Client: The target is Mtr2, an mRNA transport regulator from Saccharomyces cerevisiae, and I have a 76-residue minibinder for it.

The target sequence: MNTNSNTMVMNDANQAQITATFTKKILAHLDDPDSNKLAQFVQLFNPNNCRIIFNATPFAQATVFLQMWQNQVVQTQHALTGVDYHAIPGSGTLICNVNCKVRFDESGRDKMGQDATVPIQPNNTGNRNRPNDMNKPRPLWGPYFGISLQLIIDDRIFRNDFNGVISGFNYNMVYKPEDSLLKI

The starting binder: MSDEERRERADLERKLNIKLHGIIAENDPERQAEMARRFEEETGISLREYAELQAAKFREHGEPSAALLEEFLKEI

Backbone model:
């Protein structure tokens, strides 16, 4: 009988499926414009120990990062292209290397269909007409960016426990298409 | 406003708000103060005035970030 520290492994196919499914759940949360679901996304992050990096910018608090994402990243569509994971022996954690692509709404309007609010005002401000179009934003989908996302995840996901399991989230845009109208 | 101008303003708002939220997220007061100074030096925009503008926008829309920005404004 092998020791608990390095030999008792769930079926690898099941673990790969669970990891991929959880990764897709994370990407779906990133794509979800509904701010009412933000608390569900926040619950996945370890409240006491989580390191967030977005394009080399660190965020010391996951809640602040996720609120920034909700407000500043217009609608997105992520597509998973690959995920590998590596168990860290004796730690109860995984490192997940995620490859995905993302396209952005390039309309120049926020998720509420409103123009940006910045200190420089045009003569005819875009916000003078208060849109009532919560259902209205029709994204102008741009070309796909290439994304590398590294996650550090508690292995409790294999036991169907997803609360507070993310302790590392490093999101990098590794390919930016020339024909994107977005500057990010 | 033209589509090009609309996108340029959106790009600017996004860049400023990423920096603002990075500052808000910083737990070390000395690093946070340095980030705030750098924001104003690099952009030419008052951090307080920008945070007030964004807080008002988010409050109007009932967004959670309004409370975040309002608490931050009490500290600066």
């Amino acid at each position: 009988m092998n020791t608990n520290s390095n030999t008792m492994v769930m079926n690898d196919a099941n673990q790969a499926q669970i990891t991929a499914t959880f990764t897709k759940k994370i990407l779906a949360h990133l794509d979800d414009p509904d701010s009412n679901k933000l608390a569900q996304f926040v619950q996945l992050f370890n409240p006491n120990n989580c390191r967030i990096i977005f394009n080399a910018t660190p965020f010391a608090q996951a809640t602040v990062f996720l609120q920034m994402w909700q407000n500043q990243v217009v609608q997105t569509q992520h597509a998973l292209t690959g995920v590998d994971y590596h168990a860290i022996p004796g730690s109860g954690t995984l490192i997940c290397n995620v490859n995905c692509k993302v396209r952005f709404d390039e309309s120049g309007r926020d998720k509420m269909g409103q123009d940006a609010t910045v200190p420089i005002q045009p003569n005819n401000t875009g916000n003078r007409n208060r849109p009532n179009d919560m259902n209205k934003p029709r994204p102008l989908w741009g070309p796909y960016f290439g994304i590398s996302l590294q996650l550090i995840i508690d292995d409790r996901i294999f036991r169907n426990d997803f609360n507070g399991v993310i302790s590392g989230f490093n999101y990098n845009m590794v390919y930016k298409p020339e024909d994107s109208l977005l500057k990010i | 406003m033209s589509d090009e101008e609309r996108r340029e303003r959106a790009d600017l708002e996004r860049k400023l708000n990423i920096k603002l939220h990075g500052i808000i997220a910083e737990n070390d007061p000395e690093r946070q103060a340095e980030m705030a100074r750098r924001f104003e030096e690099e952009t030419g925009i008052s951090l307080r005035e920008y945070a007030e503008l964004q807080a008002a926008k988010f409050r109007e829309h009932g967004e959670p970030s309004a409370a975040l920005l309002e608490e931050f404004l009490k500290e600066i």

What is the site like?

Consultant: It includes a target helix carrying Val64, Gln67, Met68, Asn71 and Gln72, strand residues such as Phe54 and Phe59, and loops, including the tail from Leu181 to Ile184. All structures and outcomes here are computed, with each verdict resting on a score for the predicted interface rather than an experiment.

Client: Each round alters the best binder so far, the template. What does the substitution Phe58Tyr do?

Consultant: It ranks about the same, so the template stays. In binder helix 3, Phe58 rests against target Asn71. Tyrosine keeps that contact and adds a hydrogen bond to target Gln72, with no evident benefit.

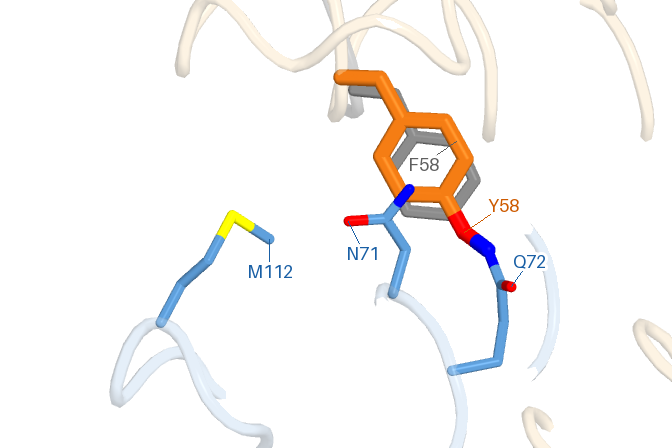
Phe58Tyr near target Asn71, Gln72 and Met112, with the old side chain gray, the new one orange and target residues blue. Only one of the repeated predictions is pictured each time, with dashes for its possible hydrogen bonds; only those that persist from model to model count as bonds in the text.

Client: What about Arg7Phe with Ile18Lys, both in helix 1?

Consultant: That pair ranks far worse and is dropped. Phe7 keeps the arginine's contact with target Leu181 and adds Glu106. Ile18 grazes the target's hydrophobic Phe54, Phe59 and Met68, whereas Lys18 brushes its polar Asn71 and Gln72, and the binder shifts. A charge may be unwelcome by that hydrophobic patch, but either substitution could be responsible.

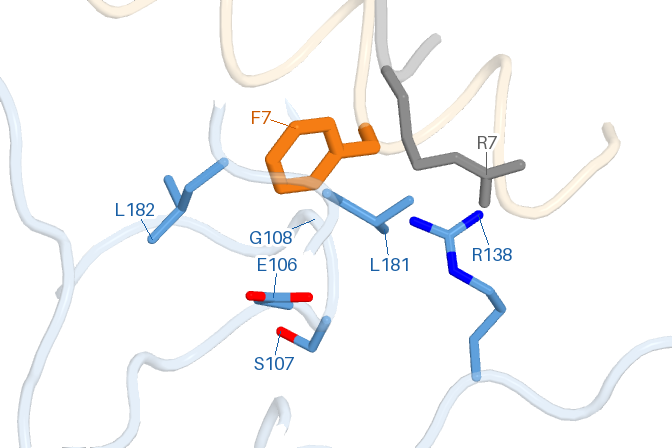
Arg7Phe near target Glu106, Arg138, Leu181 and Leu182.

Client: And Arg7Ile with Glu13Leu?

Consultant: The calculation strongly disfavors them. In the template, Arg7 meets target Leu181, while Glu13 lies against target Ala116 and Val118 and hydrogen-bonds to the Thr117 backbone. A leucine side chain cannot make that bond, but the variant's placement is too uncertain to describe new contacts.

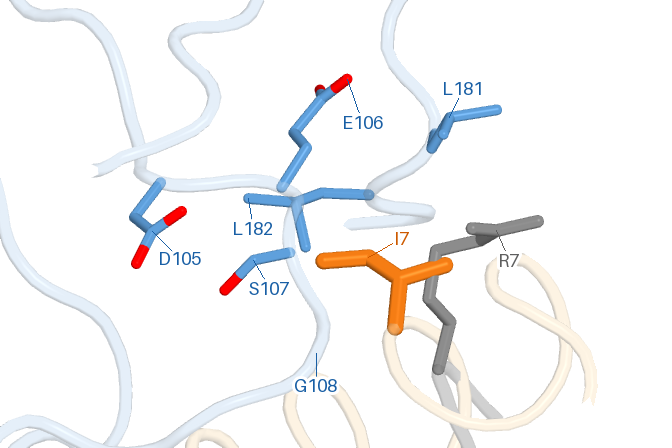
Arg7Ile near target Glu106, Gly108, Leu181 and Leu182.

Client: How does Leu53Thr fare in helix 3?

Consultant: It ranks slightly better and becomes the template. Leu53 sits against the target loop from Thr117 to Pro119, whereas the smaller threonine has no lasting partner. The binder repositions, bringing its His21 against target Phe59 and its Arg14 into a hydrogen bond with the target's Gln72 backbone. The gain may come from that resettling.

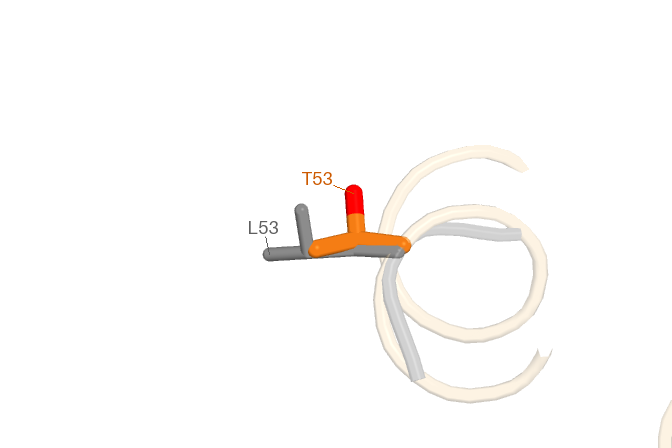
Leu53Thr, with the old binder superimposed on the new pose and no target residue near enough to draw.

Client: What happens with Asp3Trp and Pro64Ser?

Consultant: The result is far inferior by the score. Both binder positions previously only skim the target. Now Trp3 leans on target Lys136 and Leu140, and the Ser64 backbone bonds to target Gln67. However, the binder moves and its Ile18 loses target Phe54, so the new contacts may come at the expense of more useful ones.

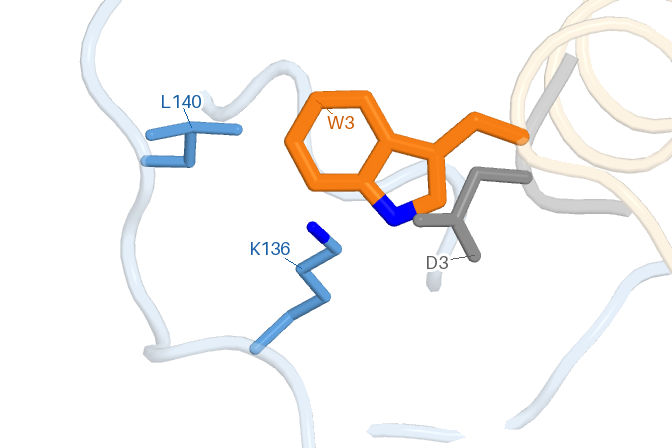
Asp3Trp near target Lys136 and Leu140, with the old binder superimposed on the new pose.

Client: And Ile18Thr alone?

Consultant: It ranks far worse. Binder Ile18 nestles against target Phe54, Thr57 and Met68. Threonine keeps the first two and trades Met68 for Phe59, while binder Arg14 loses its bonds to the target backbone. This largely hydrophobic patch probably prefers a nonpolar partner, which also fits the earlier lysine result.

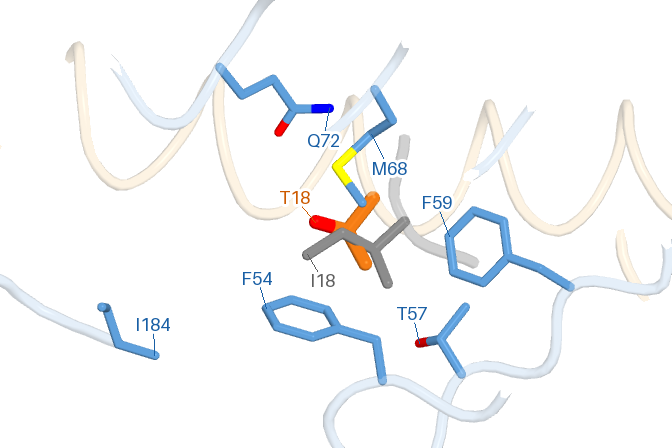
Ile18Thr among target Phe54, Thr57, Phe59 and Met68.

Client: What does a round with Glu4Tyr and Ser65His give?

Consultant: A design heavily disfavored by the calculation. Tyr4 removes a negative charge near target Asp133 but finds no stable partner. In helix 4, His65 hydrogen-bonds to target Asn71, which serine only grazes. The binder shifts, though, and its Arg14 again loses its bonds to the target backbone, which may outweigh those changes.

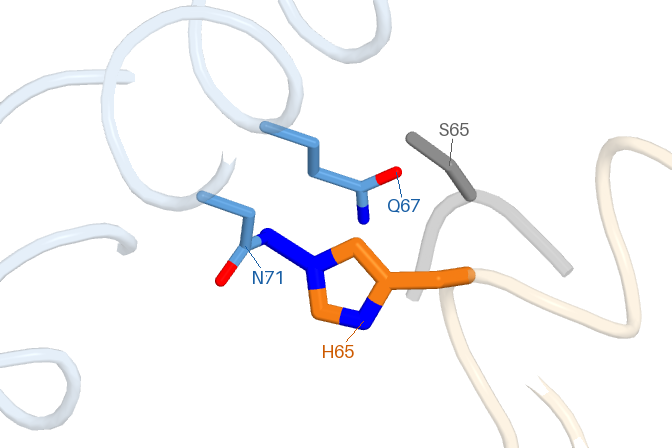
Ser65His beside target Gln67 and Asn71.

Client: How about Phe58Thr with His61Asp?

Consultant: They rank far worse. The template's Phe58 lightly touches target Asn71 and Gln72, and its His61 contacts target Met112 and bonds to Gln114. Both rings give way to small polar groups, but the variant cannot be placed reliably, so contacts offer no explanation.

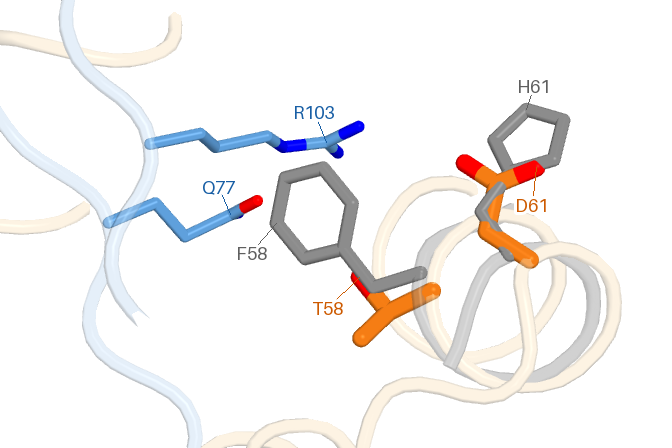
His61Asp and Phe58Thr with target Gln77 and Arg103, the old binder superimposed on the new pose.

Client: What about Asp11Asn with Arg14Phe?

Consultant: This pair is superior by the score and joins the template. Asp11 simply rests against target Lys183. In a shifted pose, Asn11 hydrogen-bonds to the target backbone at Leu181 and Lys183, which suits an amide able to both donate and accept. Phe14 gives up arginine's bonds to the target backbone but fits against target Gln72, Val73, Leu182 and Ile184, a mostly hydrophobic setting for its ring. Neither substitution can be credited alone.

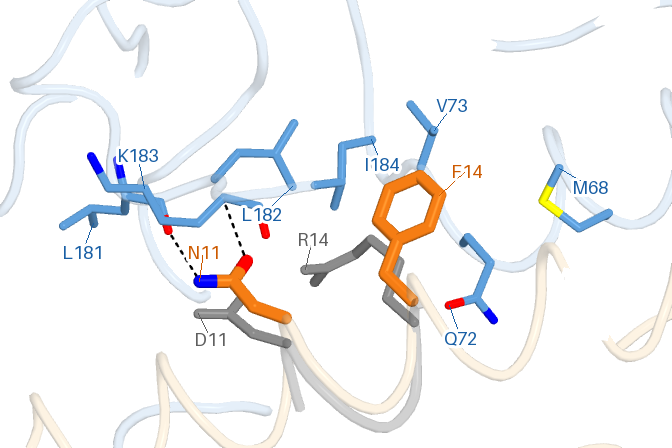
Arg14Phe and Asp11Asn near target Gln72, Val73 and Leu181 through Ile184.

Client: And Glu8Asp with His21Phe?

Consultant: The calculation slightly favors them, and both carry forward. Binder position 8 has no persistent contact either way. Phe21 retains histidine's contacts with target Phe59, Val64 and Met68 and adds Gln67. A nonpolar ring plausibly suits that surface better, although its effect is not isolated.

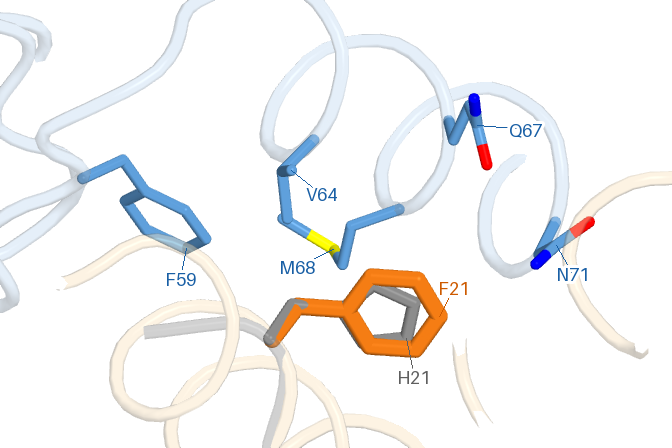
His21Phe beside target Phe59, Val64, Gln67 and Met68.

Client: What does Phe58Tyr do now, paired with Glu60Arg?

Consultant: The design is about level by the score, so neither is kept. Tyr58 again keeps target Asn71 and bonds to Gln72, and it also reaches Met112. Binder Asn17 loses its own bond to that glutamine, perhaps an even exchange. Binder position 60 stays unengaged.

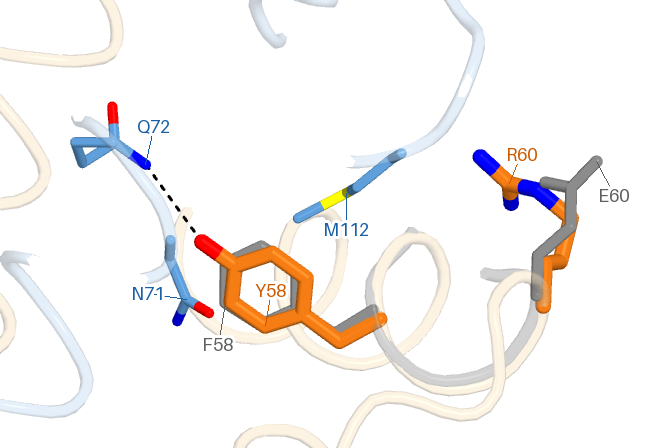
Phe58Tyr and Glu60Arg with target Asn71, Gln72 and Met112, the old binder superimposed on the new pose.

Client: And the loop substitutions Asn27Tyr and Glu63His?

Consultant: They rank about the same, leaving the template as it is. Tyr27 exchanges asparagine's hydrogen bond to target Gln61 for contact with Ala60 and Gln61. His63 meets target Met112, whereas glutamate brushes Asn71. The added ring contacts bring no net advantage.

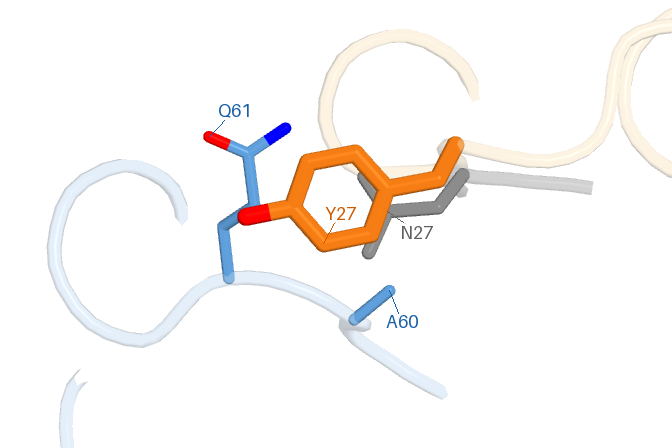
Asn27Tyr beside target Ala60 and Gln61.

Client: What about Glu63Gln with Glu71Asp?

Consultant: The calculation has no real preference, and the template stands. Binder residue 63 skims target Asn71 whether charged or neutral, and binder residue 71 has no regular partner in either form. Both appear peripheral.

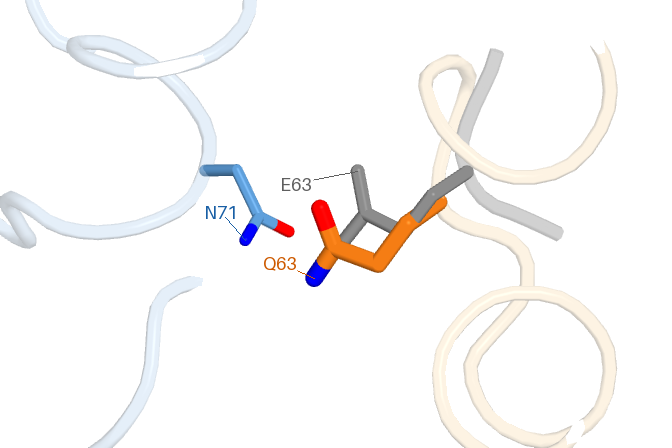
Glu63Gln near target Asn71.

Client: How do Asn11Trp and Asn17Tyr fare?

Consultant: They are inferior by the score. Trp11 loses asparagine's bonds to the target tail, instead reaching target Phe104, Phe145 and Met173 and bonding to Glu106. Tyr17 still touches target Gln72 but no longer bonds to it. The binder shifts, and its Phe14 loses target Gln72, Leu182 and Ile184, suggesting that the added bulk displaces a useful neighbor.

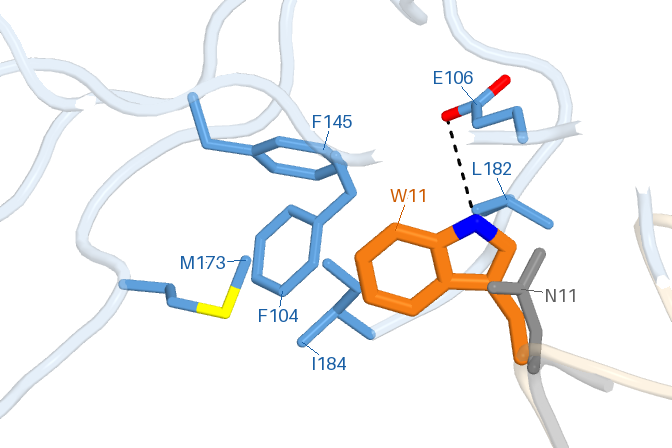
Asn11Trp near target Phe104, Glu106, Phe145 and Met173, with the old binder superimposed on the new pose.

Client: And Glu13Tyr with Ala25Ser?

Consultant: That round ranks about even, and neither is adopted. Binder residue 13 only grazes target Gln72 either way. Ser25 preserves alanine's contacts with target Phe59, Gln61 and Val64, and its hydroxyl bonds to the Ala60 backbone. Contacts lost by binder Asn17 and Ile24 may offset that.

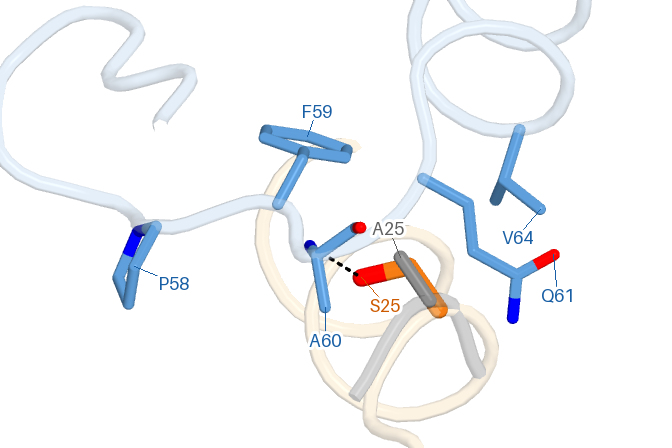
Ala25Ser beside target Phe59, Ala60, Gln61 and Val64.

Client: What comes of Asn11Tyr with Phe14Thr?

Consultant: The pair is strongly disfavored by the calculation. Tyr11 touches the target's tail, Val118 and Pro119, but lacks asparagine's hydrogen bonds. Thr14 keeps only target Leu182, losing Gln72, Val73 and Ile184. Losing the bonds, the hydrophobic cover or both could explain the drop.

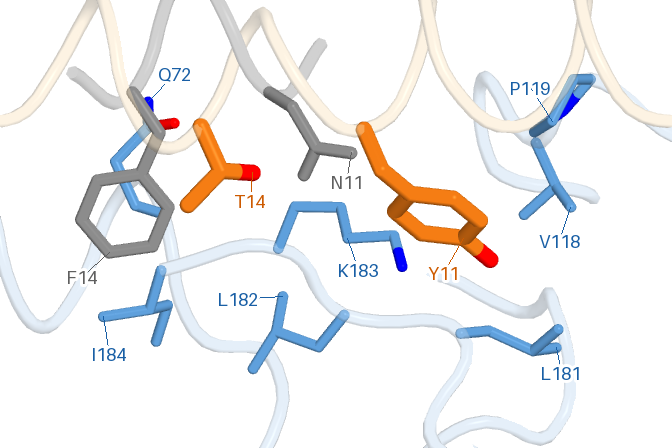
Asn11Tyr and Phe14Thr near target Gln72, Val118, Pro119 and Leu181 through Ile184.

Client: And Lys15Leu with Phe58Glu?

Consultant: They rank far worse. Leu15 keeps lysine's contact with target Ile184 and adds Lys183. Glu58 hydrogen-bonds to target Asn71 and Gln72, where phenylalanine just leans on Asn71. Yet the binder moves, separating its Asn11 from target Lys183 and its Phe14 from target Ile184. Those losses at the tail may matter more than the new bonds.

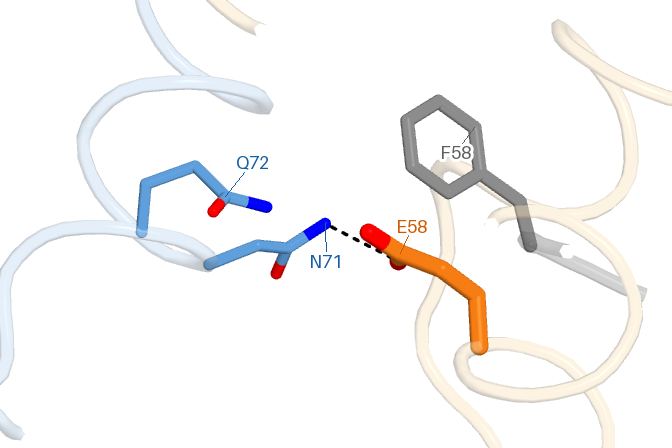
Phe58Glu beside target Asn71 and Gln72.

Client: What does Ile24Val do?

Consultant: It is roughly equivalent by the score, so isoleucine stays. Both side chains touch target Val64, suggesting that the extra carbon is dispensable.

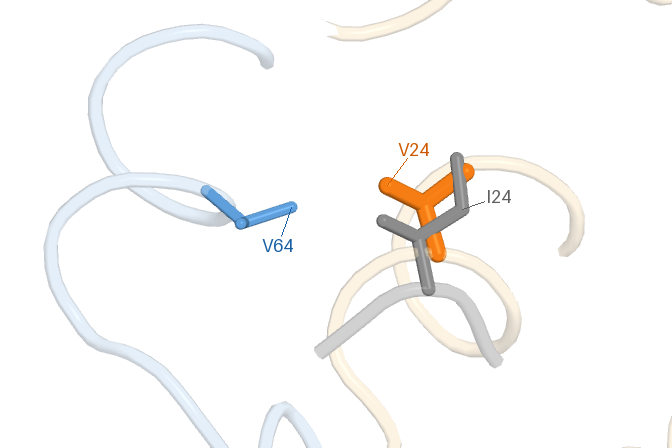
Ile24Val beside target Val64.

Client: Which design is best overall?

Consultant: The one carrying Glu8Asp, Asp11Asn, Arg14Phe, His21Phe and Leu53Thr. It ranks far better than the start, and its interface is predicted with confidence.

Its sequence: MSDEERRDRANLEFKLNIKLFGIIAENDPERQAEMARRFEEETGISLREYAETQAAKFREHGEPSAALLEEFLKEI

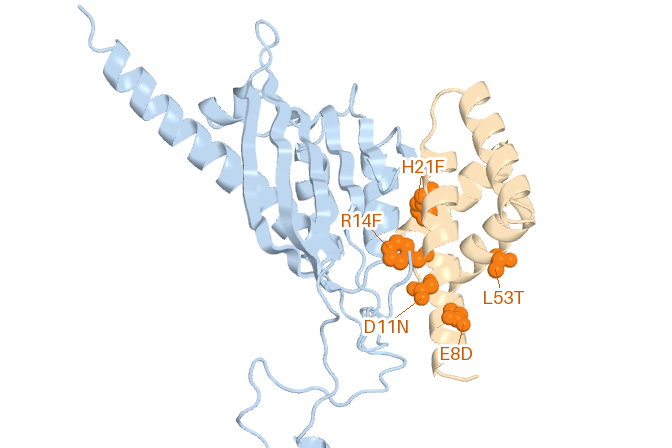
The whole final complex, with the target pale blue, the binder pale orange and side chains that differ from the start as orange spheres.

Client: So what does this target want from a binder?

Consultant: The predictions favor a helix running from the target's tail to its hydrophobic patch around Phe59 and Met68. At the tail, they favor an amide at binder position 11 that bonds to the target backbone, together with an aromatic ring at 14. Over the patch, they favor nonpolar side chains: isoleucine at 18, which has the clearest individual evidence, and more tentatively phenylalanine at 21.

Nearby, binder position 24 accepts isoleucine or valine, and 25 accepts a small alanine or serine. Binder Asn17, Asn27 and Ser65 supply surrounding hydrogen bonds. Position 58 tolerates phenylalanine or tyrosine, while pairs containing threonine or glutamate there rank far worse.

The predictions argue against polar residues at binder position 18 and, from paired substitutions only, against bulky rings at 11, a small residue at 14 or replacing Arg7. Extra contacts elsewhere are not favored when they pull the binder away from the tail or the patch.